# Side-chain swaps in an antibody Fv against a phage tail assembly chaperone

The target is the phage XkdN-like tail assembly chaperone protein, TAC: MSKTEIIGQATPEQIQEWKGKNGGVIFKITVTDKEEKKHVCYLRKPRRKDISAASVAARVDQLKFNETLMRQCWLGGDPEIRTDDDLFLAASGQVADIVEVAEAELEKL

The starting antibody Fv is: VH: QVQLVQSGAEVKKPGASVKVSCKASGYTFTDHAMHWVRQAPGQGLEWMGYIRPRHGTTKYNEKFKGKATMTSDTSASTAYMELSSLRSDDTAVYYCARGGALSGVTDYWGQGTTVTVSS VL: DIVMTQSPSTLSASVGDRVTITCKASQSIFKFLAWYQQKPGKAPKLLISDATNLESGVPSRFSGSGSGTEFTLTISSLQPDDFATYFCQQWDLFPFTFGQGTKLEIK

Computed backbone of the complex, before any changes:
């Protein structure tokens, strides 16, 4: 018997508060560790200056883009997602997906 | 209603051990990490680490690895920190503090436990 | 380890004064900064999270600002209850670290 443990999960009330303050859309990143425990964090939609800051950081190291963006847009959740190498690498694809959505919105006319 | 009540003051000799308890109430104990922070006399605050009571995993400040051991008893909603091989510079107030469910900040603190190490 | 440096170490002020306490990080900690108030013999009390977010029940005369490496705590009009020691804390990277504290004294 096991219950899936979810570390960093927000309440529905907290999620609605974040949505209200952030234009109706926020993103949830979920990663699973080696022990099958789930870790979550919540990000707001990236703004142009968040992407710019991440791009500047990326000149040093490609992984710095995702690190910077995750920190810039962080609303809440389990800090180990950004501080533990394995959890961070697992989260990196979902950060890239969030950037793709934000860039499409910026290009629309 | 969140309350963290710590065990009473301790006076120990060098080389001894001490185990400080922190009993939590007013919230679901397993939903929050429990942090430990020390404050030497007249000094600032030092983060020692935390324990996640649901599965017993810990994160230690490297400075305190081998000195501090953090455990918890979920059925008693109580966190523990044991200090081993005490020295006079371990004299401090030790606080437990609840971590926010969604952040690394500490929103509720115990009253502190004074540990005095003297010959 | 990220070093948090507060200034000033001690500040003397009168009731009604506007005071500012500064906290500098040795590297960018983005918005992952908290401020705590501690009175003698008492545990610290969280005032501000995420550099600028005032905690519930904390008077509105307290405010936080800054991001990256430099942060300020401002008390717009000091009250007698505000004389205490103030600490900043970063929670971006382990180990989490505190500033050395700023003691705010009545003058």
């Amino acid at each position: 018997m096991s219950k899936t443990e979810i570390i960093g999960q927000a309440t529905p009330e907290q999620i609605q508060e974040w949505k209200g303050k952030n234009g109706g859309v926020i993103f949830k990143i979920t990663v699973t560790d080696k022990e099958e425990k789930k870790h979550v964090c919540y990000l707001r939609k990236p703004r142009r200056k968040d992407i710019s800051a991440a791009s500047v950081a990326a000149r040093v190291d490609q992984l710095k883009f995702n690190e910077t963006l995750m920190r810039q847009c962080w609303l809440g959740g389990d800090p180990e997602i950004r501080t533990d190498d394995d959890l961070f690498l697992a989260a990196s694809g979902q950060v890239a997906d969030i950037v793709e959505v934000a860039e499409a919105e910026l290009e629309k006319l | 209603q969140v309350q963290l009540v710590q065990s009473g003051a301790e006076v120990k000799k060098p080389g001894a051990s001490v185990k400080v308890s922190c009993k939590a109430s007013g919230y679901t104990f397993t939903d929050h990490a429990m942090h430990w922070v020390r404050q030497a006399p007249g000094q600032g605050l030092e983060w020692m680490g935390y324990i996640r009571p649901r599965h017993g995993t810990t994160k230690y400040n490297e400075k305190f690895k081998g000195k501090a051991t953090m455990t918890s008893d979920t059925s008693a909603s109580t966190a523990y920190m044991e200090l081993s091989s005490l020295r006079s510079d371990d004299t401090a107030v030790y606080y437990c503090a609840r971590g926010g469910a969604l952040s690394g900040v500490t929103d509720y603190w115990g009253q502190g436990t004074t540990v005095t190490v003297s010959s | 380890d990220i070093v948090m440096t507060q200034s000033p170490s001690t500040l003397s002020a009168s009731v009604g004064d506007r005071v500012t306490i500064t906290c500098k990080a040795s590297q960018s900690i983005f918005k992952f900064l908290a401020w705590y108030q501690q009175k003698p013999g008492k545990a610290p009390k969280l005032l501000i999270s995420d550099a600028t977010n005032l905690e519930s029940g904390v008077p509105s005369r307290f405010s936080g600002s800054g991001s990256g490496t430099e942060f300020t705590l401002t008390i717009s009009s000091l009250q007698p209850d505000d004389f205490a020691t103030y600490f900043c804390q970063q929670w971006d990277l382990f180990p989490f670290t505190f500033g050395q504290g700023t003691k705010l004294e009545i003058k």

Each chain is numbered sequentially, without an antibody numbering scheme. Binder residues are marked heavy or light, and all others are the target's. Structures and binding effects alike are a model's computed estimates, not measurements.

The heavy chain meets acidic D78 and E80, the stretch around E5 and I7, and a patch including A10, W18 and G77. The light chain covers R71, W74, R82 and T83. Each design modifies the running best, initially the starting Fv.

## Heavy L102->Y and light W91->Y

Heavy L102 rests against A10, Q14, W18 and G76, and light W91 against R82. If both become tyrosine, is binding predicted to drop?

No, it is predicted to stay about level, and neither swap is kept. Heavy Y102 adds hydrogen bonds to T11, while light Y91 loses its packing on R82. Their backbone hydrogen bonds, to G77 and R82 respectively, survive, which may explain the tolerance.

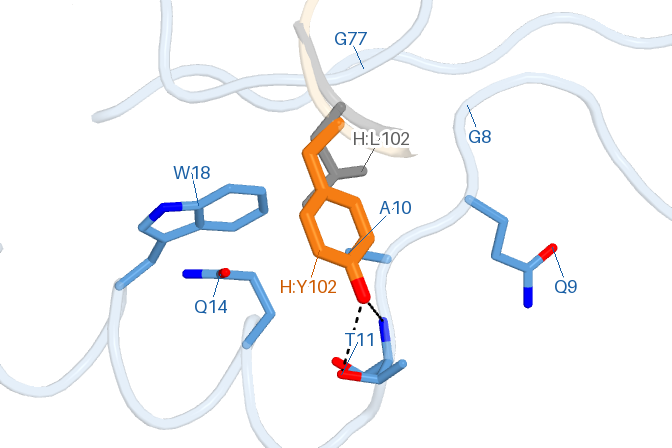
Heavy L102->Y near A10, T11, W18 and G77, with the old side chain gray, the new one orange and target residues blue. Each close-up shows one of several predicted models, with close polar atoms joined by dashes; only those that persist from model to model count as bonds in the text.

## Light D92->P

Light D92 forms salt bridges with R71 and R82. What is the predicted effect of proline?

Negative, and strongly so. No reliable pose emerges. Proline removes the charge that pairs with both arginines, a likely cause.

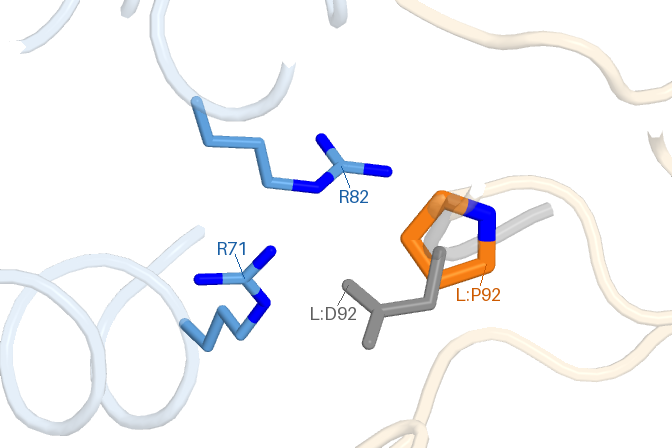
Light D92->P, overlaid on the earlier pose beside R71 and R82.

## Heavy L102->G and light F30->P

Heavy L102 covers the A10 patch, and light F30 lies against T68, R71 and Q72. Are glycine and proline, respectively, likely to strengthen binding?

No, they probably weaken it greatly. The Fv cannot be placed confidently. Both swaps remove hydrophobic surface, and either could be responsible.

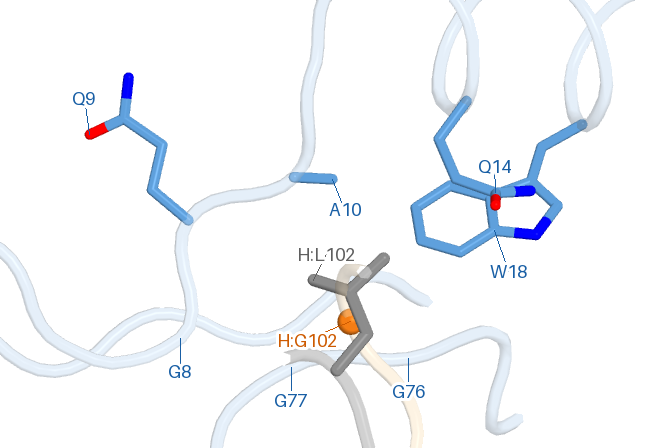
Heavy L102->G near A10, Q14, W18 and G77.

## Light D92->Y

Assume tyrosine replaces light D92, the partner of R71 and R82. Is binding predicted to drop?

Yes, it is predicted to drop sharply, leaving the pose uncertain. An aromatic ring apparently cannot stand in for the carboxylate.

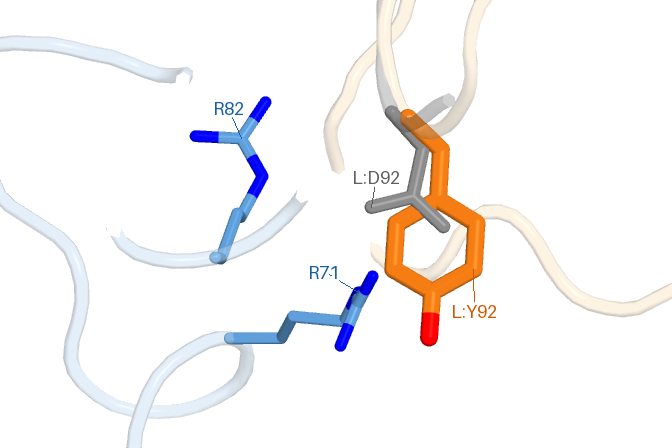
Light D92->Y, overlaid on the earlier pose beside R71 and R82.

## Heavy H55->R

Heavy H55 hydrogen-bonds to E5 and touches I7 and K37. What is arginine's predicted effect?

Strongly negative, with no dependable pose. Arginine might attract E5, but its length and charge may fit badly beside K37.

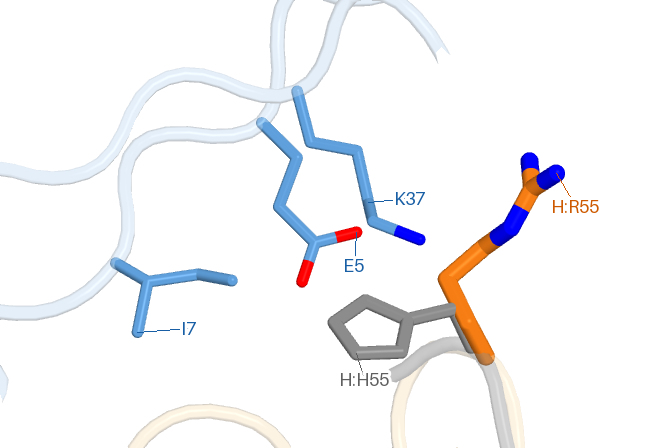
Heavy H55->R, overlaid on the earlier pose near E5, I7 and K37.

## Heavy H55->Q and heavy S103->H

Heavy H55 contacts E5, I7 and K37, while heavy S103 grazes G77 and P79. Are glutamine and histidine, respectively, likely to strengthen binding?

No, they are probably neutral, and neither is kept. Heavy Q55 retains only I7, and heavy H103 settles against G77. The E5 hydrogen bond seems dispensable, unless the second swap compensates.

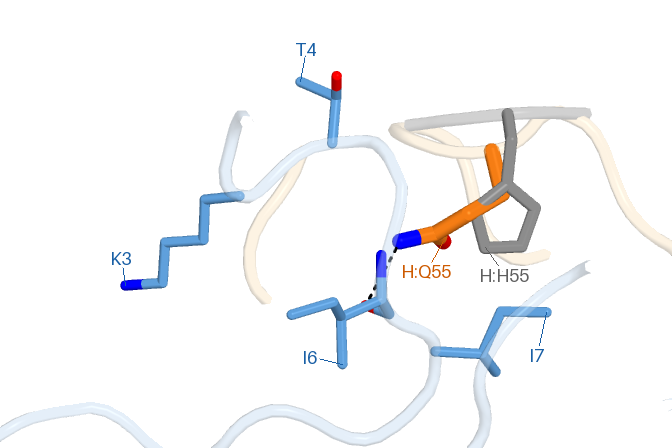
Heavy H55->Q near K3, T4, I6 and I7, with the old binder overlaid on the new pose.

## Light L93->I

Suppose light L93, which leans on T83, becomes isoleucine. Is binding predicted to fall?

No, it is predicted to stay roughly level, and the running best stands. Isoleucine only brushes R71 and T83, suggesting that the original packing contributes little.

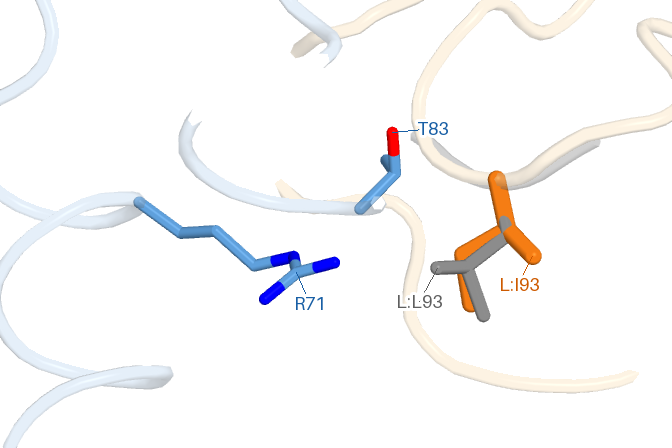
Light L93->I beside R71 and T83.

## Heavy G104->P and light F30->V

Heavy G104 scarcely reaches P79, and light F30 covers T68, R71 and Q72. What is the predicted effect of proline and valine, respectively?

Negative. The resulting pose is unreliable. Valine may be too short to replace the ring, or proline may distort CDR-H3.

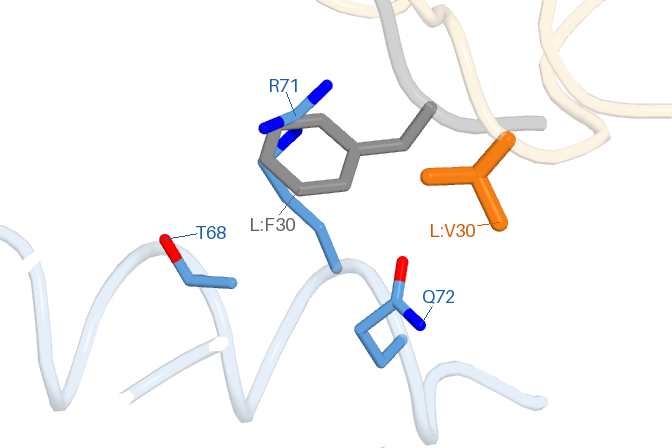
Light F30->V beside T68, R71 and Q72.

## Light F94->Y

Light F94 sits against E80 and T83. Is tyrosine likely to strengthen binding?

No, it probably weakens it. The ring keeps both contacts, but heavy Y50 loses its hydrogen bond to E80. The added hydroxyl may disturb the neighboring polar groups.

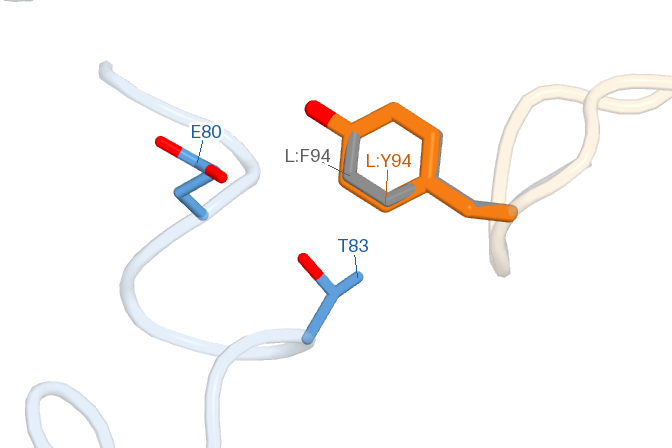
Light F94->Y beside E80 and T83.

## Light K31->F and light F94->R

Light K31 hydrogen-bonds to the W74 backbone, and light F94 touches E80 and T83. With phenylalanine and arginine in their respective places, is binding predicted to drop?

Yes, a steep drop is predicted, without a trustworthy pose. Phenylalanine's side chain cannot donate that hydrogen bond, and arginine puts charge in a packing position. Either could matter.

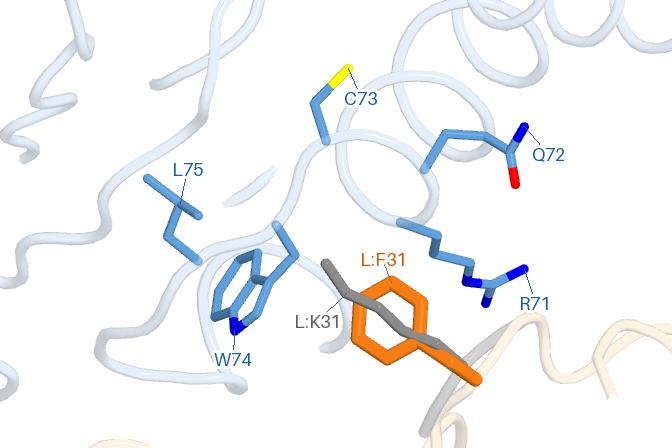
Light K31->F near R71, Q72 and W74.

## Heavy G104->L

Heavy G104, in CDR-H3, makes only glancing contact with P79. What is leucine's predicted effect?

Positive, and this design becomes the running best. Leucine presses against the P79 ring, probably burying nonpolar surface that glycine leaves exposed.

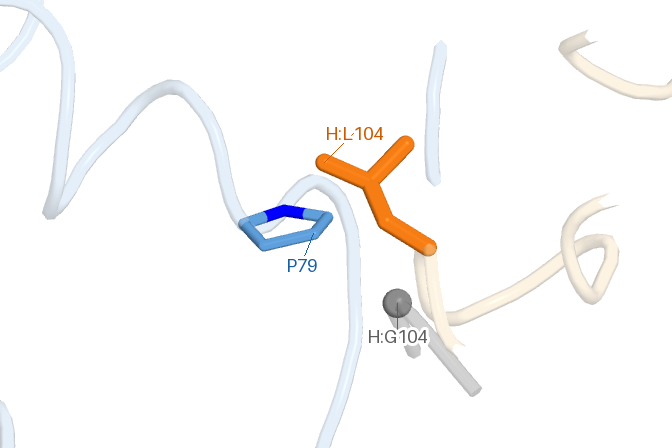
Heavy G104->L beside P79.

## Heavy A101->K and light F94->L

Heavy A101 has no consistent target contact, and light F94 now rests on T83. Are lysine and leucine, respectively, likely to strengthen binding?

Yes, likely, and both join the running best. Heavy K101 just grazes G8, light L94 keeps T83, and light K31 loses packing on W74. These contacts do not explain the gain, and neither swap can be credited alone.

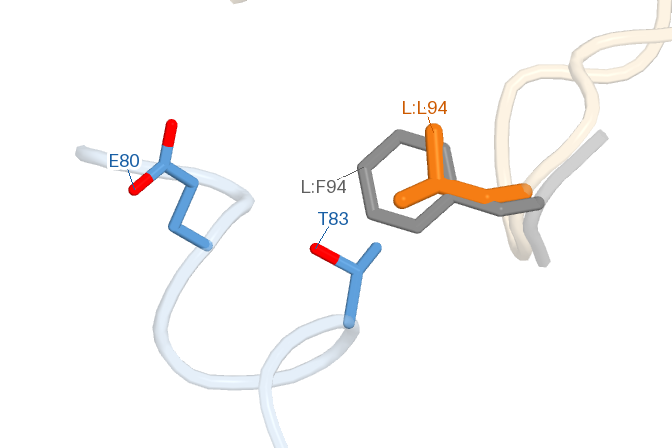
Light F94->L beside E80 and T83.

## Heavy R52->G

Heavy R52 forms salt bridges with D78 and E80. If it becomes glycine, is binding predicted to drop?

Yes, it is predicted to drop a long way. Glycine makes no stable contact, and the pose shifts. Heavy K59 pairs with E80, but heavy Y50 loses its E80 bond and heavy H55 leaves I7 and K37. A side chain here may help position CDR-H2.

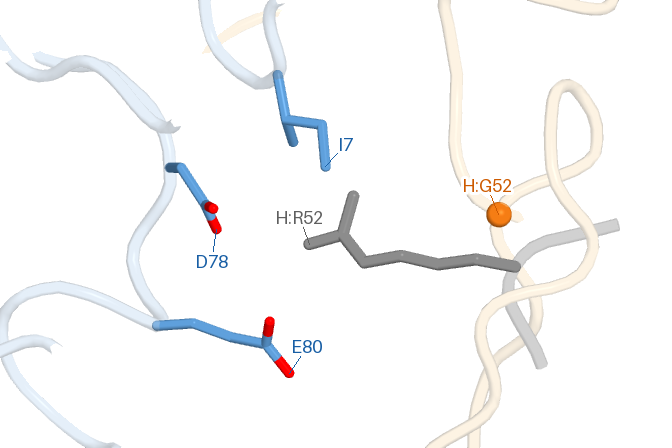
Heavy R52->G near I7, D78 and E80.

## Heavy R52->N

What is the predicted effect of replacing heavy R52, still paired with D78 and E80, with asparagine?

Positive, making this the running best. Heavy N52 lies against E80 and hydrogen-bonds to it. Heavy Y50 switches its bond from E80 to T83, heavy K59 trades a D84 salt bridge for a bond to the T83 backbone, and heavy R54 reaches I7. A compact polar residue seems to allow an arrangement worth more than the lost salt bridges.

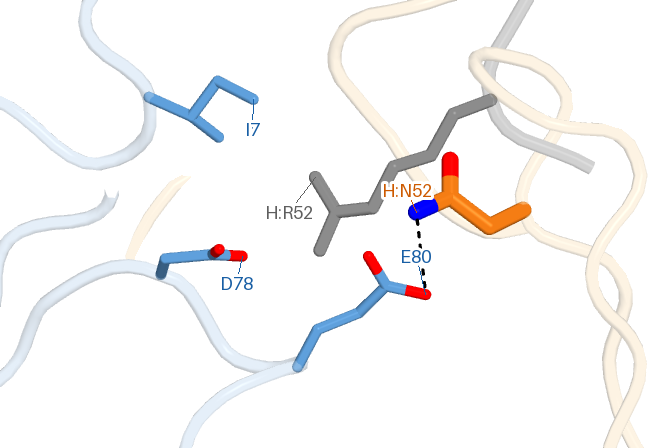
Heavy R52->N near I7, D78 and E80.

## Heavy T57->I and light F30->Y

Heavy T57 brushes E80, and light F30 lies on T68, R71 and Q72. Are isoleucine and tyrosine, respectively, likely to strengthen binding?

No, they probably weaken it severely. Light Y30 keeps the packing and adds a hydrogen bond to T68, while heavy I57 stays peripheral. However, heavy N52 loses its E80 bond and heavy Y50 returns from T83 to E80. That rearrangement may be the cost, whichever swap causes it.

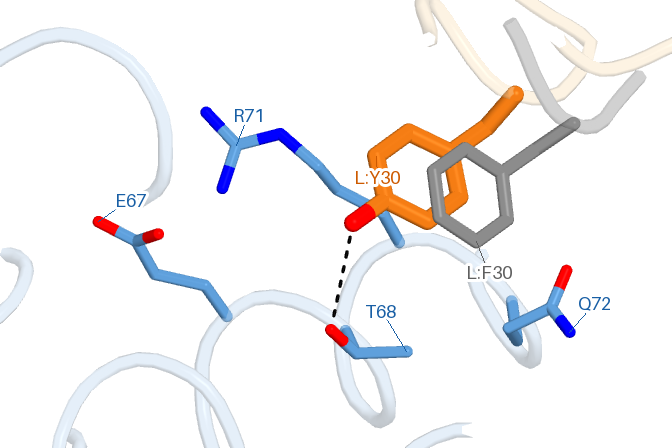
Light F30->Y near T68, R71 and Q72.

## Heavy L102->V

Heavy L102 now nestles against G8, A10 and G77, with a backbone hydrogen bond to G77. With valine there, is binding predicted to drop?

Yes, a large drop is predicted. Valine keeps the backbone bond and touches A10 and W18, but the pose moves, breaking the bonds from heavy N52 to E80 and heavy Y50 to T83. The shorter, beta-branched side chain probably seats the loop differently.

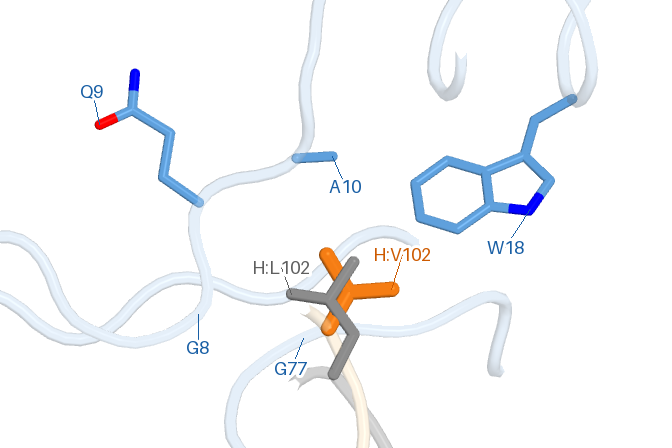
Heavy L102->V near G8, A10, W18 and G77.

## Heavy Y50->R and light S28->N

Heavy Y50 hydrogen-bonds to T83, and light S28 skims R71. What is the predicted effect of arginine and asparagine, respectively?

Strongly negative. Heavy R50 forms a salt bridge with E80, but heavy N52 loses its bond there and heavy K59 lets go of T83. Light N28 makes no lasting contact. Competition for E80 is plausible, though neither swap is tested alone.

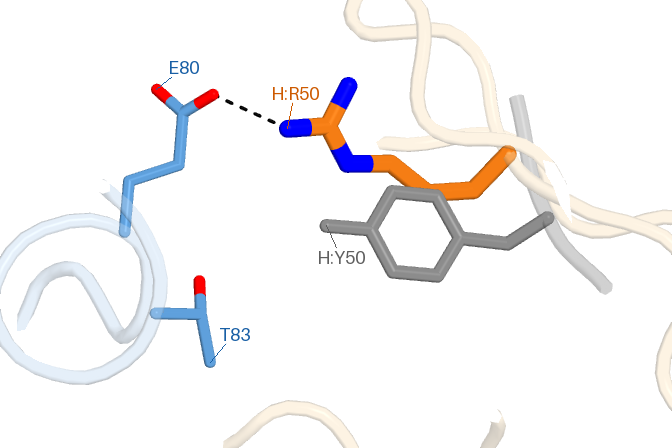
Heavy Y50->R beside E80 and T83.

## Light D92->G

Light D92 pairs with R71 and R82, and its backbone also hydrogen-bonds to R82. Is glycine likely to strengthen binding?

No, it probably weakens it greatly, and no convincing pose remains. Glycine, proline and tyrosine differ widely in shape yet fare alike, pointing to the missing charge.

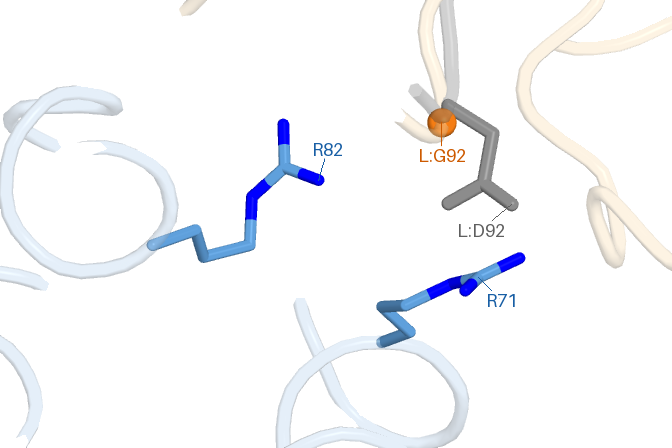
Light D92->G beside R71 and R82.

## What does this target want from a binder?

The overall best carries heavy R52->N, heavy A101->K, heavy G104->L and light F94->L. It has a confidently modelled interface and is predicted to bind far better than the start.

Its sequence is: VH: QVQLVQSGAEVKKPGASVKVSCKASGYTFTDHAMHWVRQAPGQGLEWMGYINPRHGTTKYNEKFKGKATMTSDTSASTAYMELSSLRSDDTAVYYCARGGKLSLVTDYWGQGTTVTVSS VL: DIVMTQSPSTLSASVGDRVTITCKASQSIFKFLAWYQQKPGKAPKLLISDATNLESGVPSRFSGSGSGTEFTLTISSLQPDDFATYFCQQWDLLPFTFGQGTKLEIK

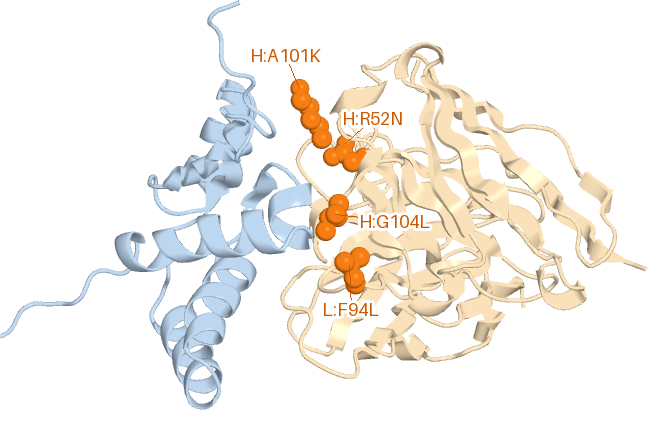
The final complex, with the target pale blue, the binder pale orange and side chains that differ from the start as orange spheres.

On the light chain, the predictions favor an acidic anchor, light D92, facing R71 and R82, with aromatic light F30 and light F32 packed nearby. At light 94, beside T83, they favor a nonpolar side chain.

On the heavy chain, they favor leucine at heavy 102, its backbone bonded to G77, and leucine at heavy 104 over P79. Around E80 and T83, they favor hydrogen bonds from heavy N52, heavy Y50 and heavy K59.

They argue against removing the charge at light 92, and against glycine at heavy 52, arginine at heavy 55, valine at heavy 102 and tyrosine at light 94. Replacing light F30, light K31 or heavy Y50 also looks risky, though that evidence comes only from paired swaps. A new salt bridge or hydrogen bond can accompany weaker predicted binding, so each gain needs weighing against the contacts it displaces.